Substitutions in a nanobody against the antitoxin YdaS

A valine in a loop of YdaS, the antitoxin of the YdaST toxin-antitoxin system from Paracoccaceae, sits at the heart of the site explored here, with a nanobody's CDR3 gathered around it. All structures and binding outcomes below are computed, not measured. Numbering runs sequentially along each chain, not by an antibody scheme.

Target: MLKQSILHRMNQKELISIWGSAAALARALNKPEATVNHWFQRGSIPAKHDAAIIEAARRAGHVVTPEDLFKLRQEMARRMERAA

Starting nanobody: QVQLVESGGGLVQAGGSLRLSCAASGRTFSTYSMGWFRQAQGKEREFVATISSIGGRTYYTNSVKGRFTISRDDATNTVYLQMNSLKPEDTAIYYCAAIRSFGRSAAIRAEYYQYWGQGTQVTVSS

A model of the two together, with the target as the first chain:
Amino acid sequence: MLKQSILHRMNQKELISIWGSAAALARALNKPEATVNHWFQRGSIPAKHDAAIIEAARRAGHVVTPEDLFKLRQEMARRMERAA
Amino acid sequence: QVQLVESGGGLVQAGGSLRLSCAASGRTFSTYSMGWFRQAQGKEREFVATISSIGGRTYYTNSVKGRFTISRDDATNTVYLQMNSLKPEDTAIYYCAAIRSFGRSAAIRAEYYQYWGQGTQVTVSS
Repeated sequence: MLKQSILHRMNQKELISIWGSAAALARALNKPEATVNHWFQRGSIPAKHDAAIIEAARRAGHVVTPEDLFKLRQEMARRMERAA
Repeated sequence: QVQLVESGGGLVQAGGSLRLSCAASGRTFSTYSMGWFRQAQGKEREFVATISSIGGRTYYTNSVKGRFTISRDDATNTVYLQMNSLKPEDTAIYYCAAIRSFGRSAAIRAEYYQYWGQGTQVTVSS
């Protein structure tokens, strides 16, 4: 229990910071800004976008793994449950 | 571009200590997580320790936990590995490496690291 609380997971702010903003991320993915904003507002990034996000991060000089995105998705879902 | 140079390796008796240093050159050292990996003769390179860029969070492979301490000094662009209670099975070439990542999942896997030093030999005699 306590040991797992020490493990750092990439959070939403950290992911976005790779590009500086959700708008910049949307441009990197060649997607409408509204689409990317919706992911973060609803706390749900569809898994089908994982490869594109990983590649966009690589181009920006950052490493993002499939596990990073899986765990981020879990945390986003957990936060939405608490806010409800 | 980050260039990494390890130093501090050598021959030491079992139970002894060594301190490895990794001098980093290039801008933005403070934005990289840093890791130590080691490769024994005939084996694959294995994770030893990592320290995050933000927060200084550390992670160790189980076999070195309690004996090794990773640290960083962003003012001098240097990463250290303090190795205490050394055992013959710690004998390996030790590599310093750098990665720009926020999560631990990449920081413990050699294939994700973006920059590598040349390695420094550590030999622990029985």

That valine is the target's Val63, contacted by the binder's Ile99, Arg100, Ser101, Tyr112 and Gln114. The binder's Phe102 lies against target Met10, Glu14, Ile18 and His62, while its CDR2 meets Leu7 and His8 in the target's N-terminal loop. This starting design is the first lead.

One change is made to the binder, S105N, and the predicted outcome is a decline in binding. In CDR3, Ser105 hydrogen-bonds to target Thr65 and Asp68 and rests on Glu67. The longer asparagine keeps Asp68 and Glu67 but trades Thr65 for Lys71. The pose shifts, and the binder's Phe102 leaves target Ile18 and His62 for Leu15, Val63 and Val64. That rearrangement may cost more than the new bond returns.

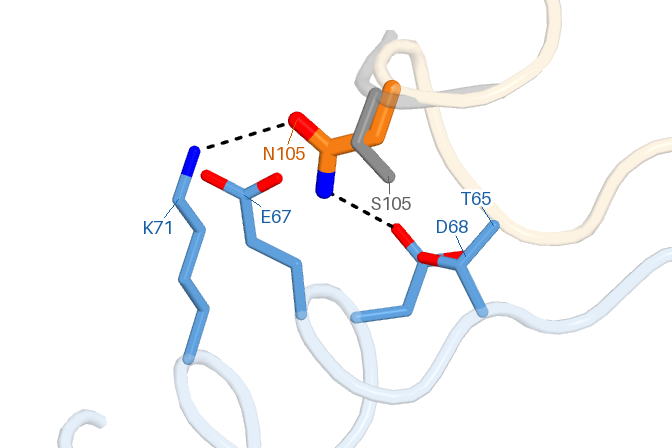
S105N beside target Thr65, Glu67, Asp68 and Lys71, with the old side chain gray, the new one orange and target residues blue. Dashes in these pictures mark polar contacts in a single prediction; the discussion ignores those that don't recur across predictions.

Against the current lead, R104S likely wins on binding. The CDR3 arginine only packs on target Leu7. Serine packs on both Leu7 and His8, pairs backbone to backbone with His8 and adds a further hydrogen bond to that backbone. The binder's Tyr59 also gains a bond to the backbone of target Ile6. Serine seems to let the two main chains meet, and this design becomes the lead.

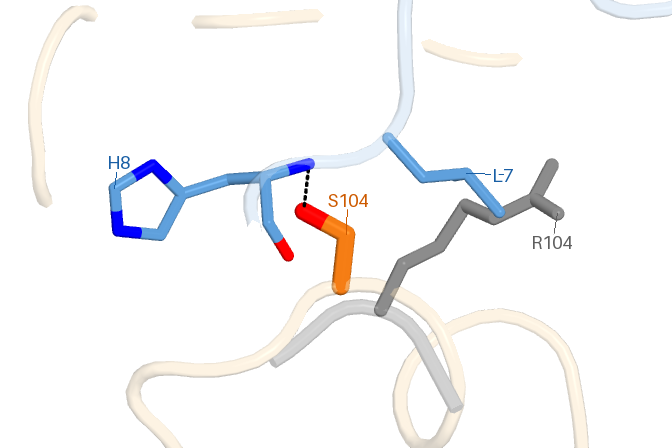
R104S with target Leu7 and His8.

R100T+Y112L+Q114N likely makes the nanobody a far looser binder. In the lead, these CDR3 residues surround target Val63: Arg100 pairs with its backbone and packs on His62, Tyr112 covers it and Thr65, and Gln114 touches it while bonding to the Gly61 backbone. The variant yields no reliable complex. Every replacement is smaller, which may strip the loop of its cover, but the blame cannot be divided.

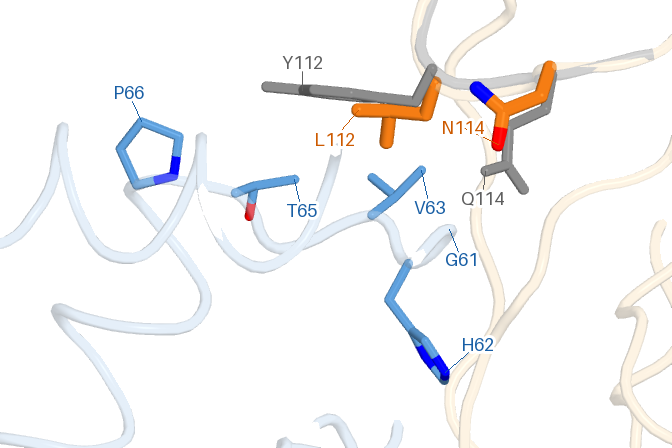
Y112L and Q114N laid onto the earlier pose, near target Gly61, His62, Val63, Thr65 and Pro66.

S104I is likely a setback. Isoleucine gives up the serine's packing and hydrogen bonds at target Leu7 and His8, and merely grazes Asp68 and Lys71. The bond from the binder's Tyr59 to target Ile6 goes too. A nonpolar side chain cannot hydrogen-bond, and it probably fits poorly against this stretch of backbone.

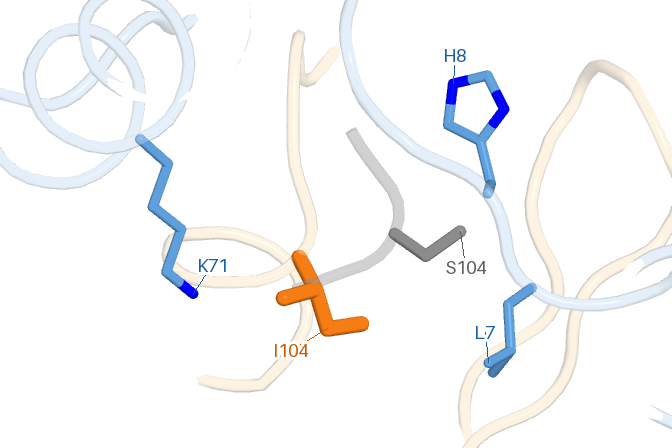
S104I with target Leu7, His8 and Lys71.

For binding to the target, Y59L+S101P is predicted to be detrimental. Tyr59 in CDR2 lies along target Ser5, Ile6 and Leu7 and bonds to the Ile6 backbone, whereas leucine, with no hydroxyl, reaches only Gln4. In CDR3, proline scarcely meets target Val63, on which Ser101 packs. The pose moves, and either the lost ring or the stiffened loop could be responsible.

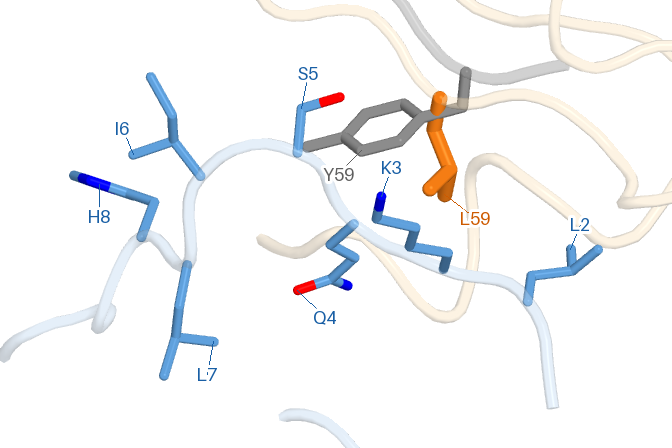
Y59L beside the target stretch from Leu2 to His8.

With S101F, the expected outcome is a steep decline in binding. Phenylalanine packs on target Val63 just as serine does, and the binder's Tyr59 loses its bond to target Ile6. These contacts do not explain so large a drop.

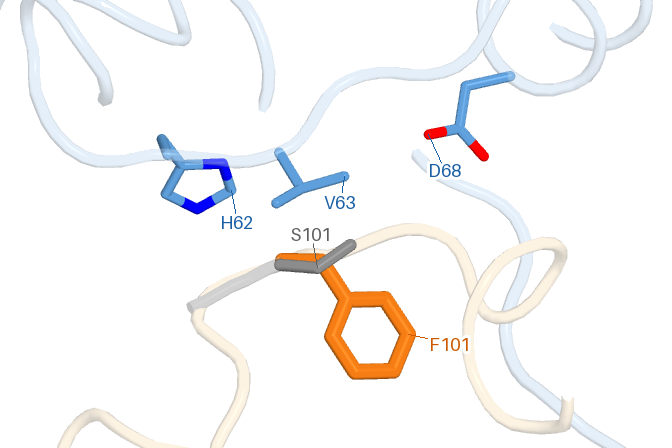
S101F with target His62, Val63 and Asp68.

Set against the current lead, I99V+S105N+I108F likely wins on binding. All are in CDR3. Valine retains the packing of Ile99 on target Val63. Ser105, which in this lead only rests on target Glu67, becomes an asparagine that also bonds to Asp68. Ile108 has no consistent partner, but phenylalanine reaches target Leu7, a natural match for a nonpolar ring. S105N alone fared worse in the starting design, so its effect may depend on context, or its companions may outweigh it. All three are carried forward.

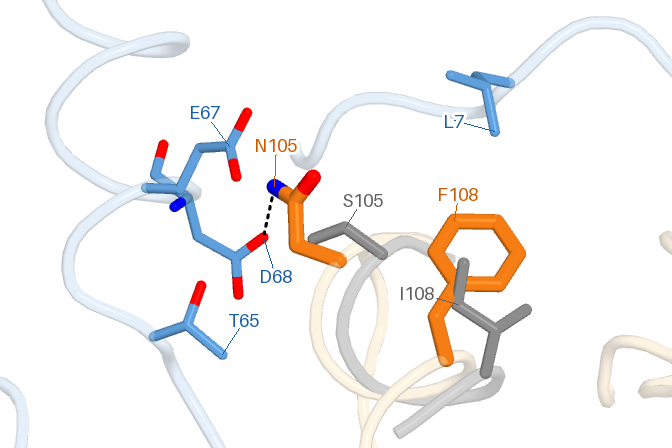
S105N and I108F with target Leu7, Thr65, Glu67 and Asp68.

F102I+S104R+Y112R likely leaves the binder much looser than the lead, and no credible pose emerges. The design removes the Phe102 ring from the target's Met10 and Ile18 patch, restores the arginine that lacked hydrogen bonds to target His8, and puts a charge where Tyr112 covers target Val63. Any of these could contribute.

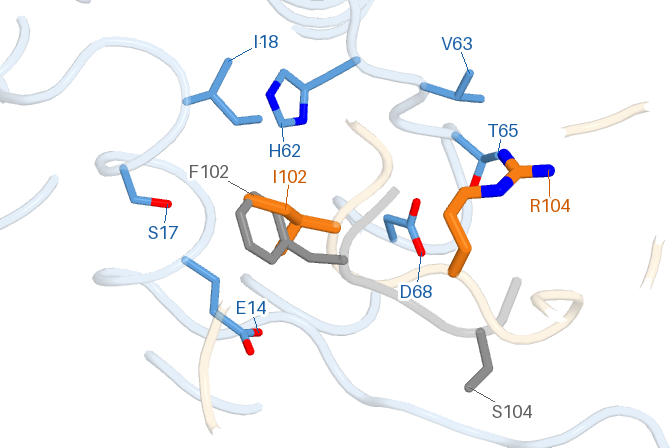
F102I and S104R with target Glu14, Ser17, Ile18, His62, Val63, Thr65 and Asp68.

R57N+Y112K is likely a major setback. Arg57 in CDR2 packs on target Ser5 and His8, and Tyr112 on Val63 and Thr65. The variant cannot be placed on the target with confidence. Asparagine may be too short, and a flexible, charged lysine is a poor substitute for a flat ring, though neither is tested alone.

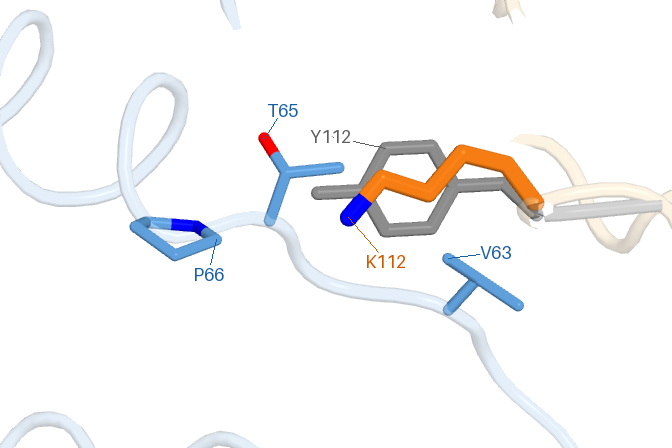
Y112K laid onto the earlier pose, near target Val63, Thr65 and Pro66.

For binding, F102N is modelled as strongly detrimental. Phenylalanine nestles among target Met10, Glu14, Ile18 and His62, and with asparagine there is no dependable complex. Because this substitution comes alone, it marks position 102 as a likely anchor, where a small polar amide cannot replace a broad nonpolar surface.

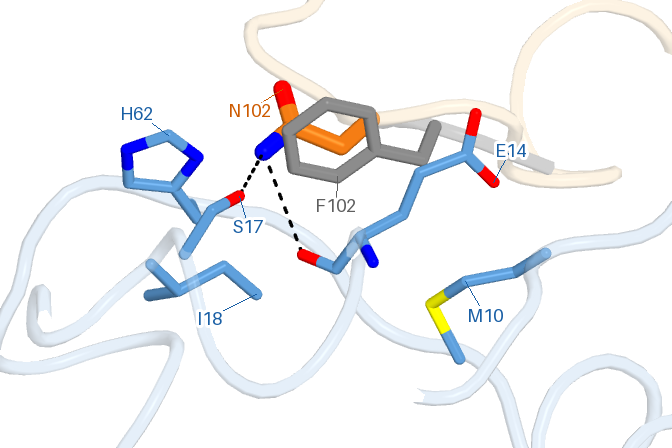
F102N with target Met10, Glu14, Ser17, Ile18 and His62.

The binder next receives T58L+V99I+S104L, and predicted binding falls sharply. Thr58 in CDR2 packs on target Leu2 and hydrogen-bonds with Ser5, while leucine holds no lasting contact. Ile99 packs on target Val63 as valine does. Leu104 loses the bonds to target His8 and only brushes Ile6. The pose shifts, and the binder's Arg57 and Tyr59 let go of target Ser5, suggesting a weakened hold along the N-terminal loop.

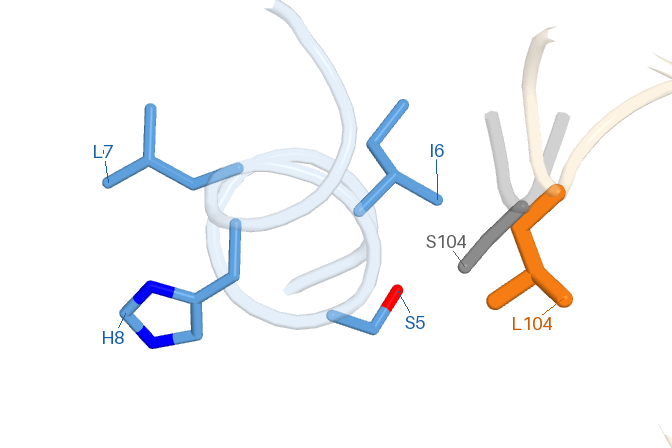
S104L with target Ser5, Ile6, Leu7 and His8.

Against the current lead, S104Y+Y112V likely loses on binding by a wide margin, and its pose is unresolved. A bulky ring replaces the serine that bonds to target His8, while a small valine replaces the ring over target Val63 and Thr65. Crowding at one position and a gap at the other are both plausible.

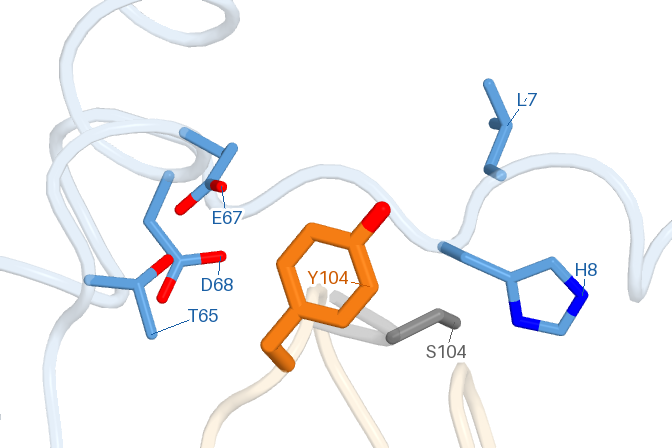
S104Y with target Leu7, His8, Thr65, Glu67 and Asp68.

S101Y+N105Y+Y112F likely makes the binder looser. Ser101 in this lead bonds to the backbone of target Val63, and tyrosine keeps the packing there but bonds to Asp68 instead. Tyr105 stays on target Glu67 without the asparagine's bond to Asp68. Phe112 holds target Thr65 but no longer Val63. The new contacts apparently do not repay what is lost.

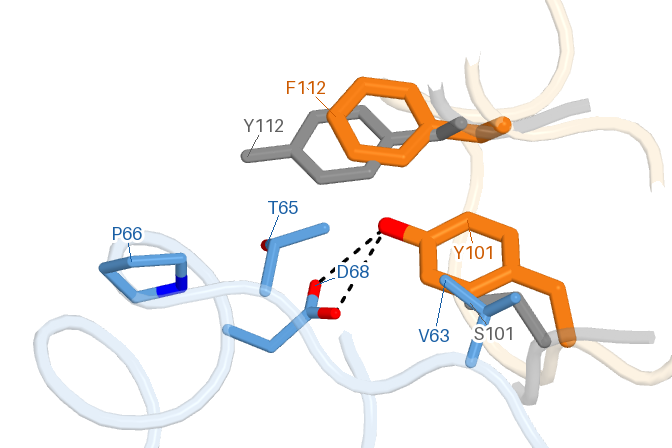
S101Y and Y112F with target Val63, Thr65, Pro66 and Asp68.

R57K+S104E is likely an improvement. Lysine keeps the arginine's contact with target Ser5, gives up His8 and bonds to the Ile6 backbone, a bond the binder's Tyr59 now loses. Glutamate preserves the serine's hydrogen bonds to the target His8 backbone and also packs on His8, while the binder's Asn105 gains a bond to target Thr65. Position 104 can therefore take a longer side chain, perhaps because this one can still bond to the backbone. The pair shares the credit and forms the new lead.

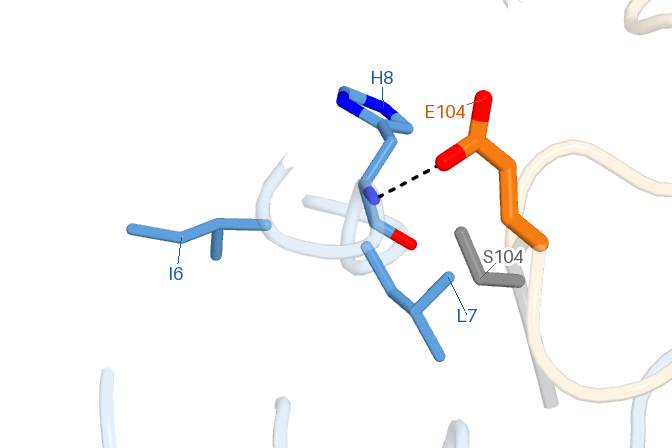
S104E with target Ile6, Leu7 and His8.

S101V+E104T+N105S is expected to be detrimental to binding. Valine packs on target Val63 but lacks the hydroxyl to bond to its backbone. Threonine keeps the bonds to target His8 yet loses the packing on it. Ser105 drops the bond to target Thr65 and hardly reaches Glu67, and the binder's Lys57 releases target Ile6. Several modest losses probably add up.

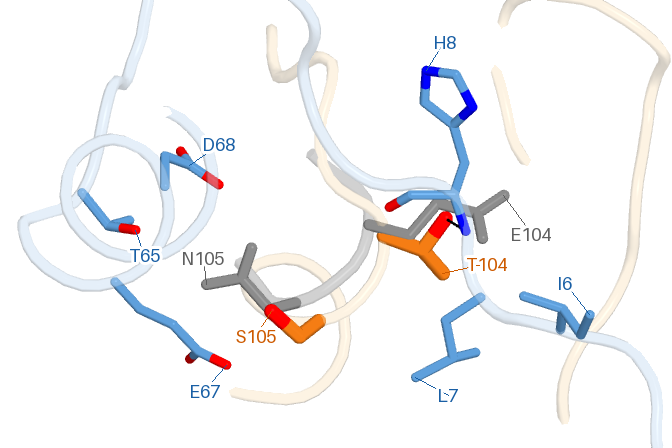
E104T and N105S with target Ile6, Leu7, His8, Thr65, Glu67 and Asp68.

With F102W, the computed outcome is a decline in binding. Tryptophan still packs on target Met10, Glu14 and Ile18, and adds hydrogen bonds to Ser17 and the Glu14 backbone. However, it leaves His62, and the binder's Asn105 loses target Thr65 and Glu67. The larger ring may nudge CDR3 out of place, so extra hydrogen bonds need not mean a better design.

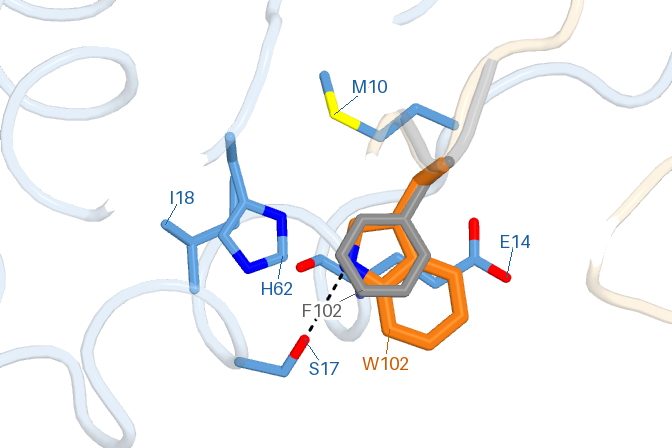
F102W with target Met10, Glu14, Ser17, Ile18 and His62.

The best design overall is the lead formed by R57K+S104E, which differs from the start by R57K+I99V+S104E+S105N+I108F. It is predicted to bind far better than the starting nanobody, with a confidently modelled interface.

Final nanobody: QVQLVESGGGLVQAGGSLRLSCAASGRTFSTYSMGWFRQAQGKEREFVATISSIGGKTYYTNSVKGRFTISRDDATNTVYLQMNSLKPEDTAIYYCAAVRSFGENAAFRAEYYQYWGQGTQVTVSS

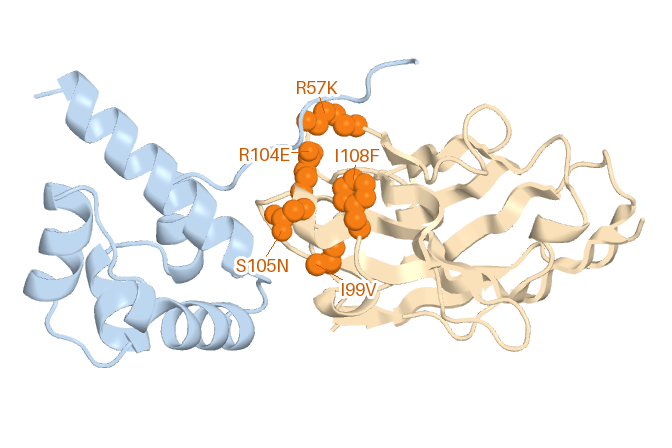
The final complex, with the target pale blue, the binder pale orange and side chains that differ from the start as orange spheres.

For this target, the predictions favor phenylalanine at binder position 102, set among target Met10, Glu14, Ile18 and His62. A small polar residue does much worse there, and even tryptophan falls short. Around target Val63, they favor serine at binder position 101 rather than a bulky ring, together with Val99, Arg100, Tyr112 and Gln114. Every design that replaces Tyr112 fares worse, though always alongside other substitutions.

At the target's N-terminal loop, the predictions favor hydrogen bonds to the backbone. Binder position 104 does best with glutamate or serine bonding to target His8, while arginine and bulky hydrophobic residues are best avoided. The binder's Lys57 bonds to target Ile6, and its Tyr59 and Phe108 pack on Leu7. Asparagine at binder position 105 suits target Thr65 and Glu67 in this setting, though not in the starting one. Throughout, the predictions disfavor substitutions that gain a local contact while disturbing the hold on either target loop.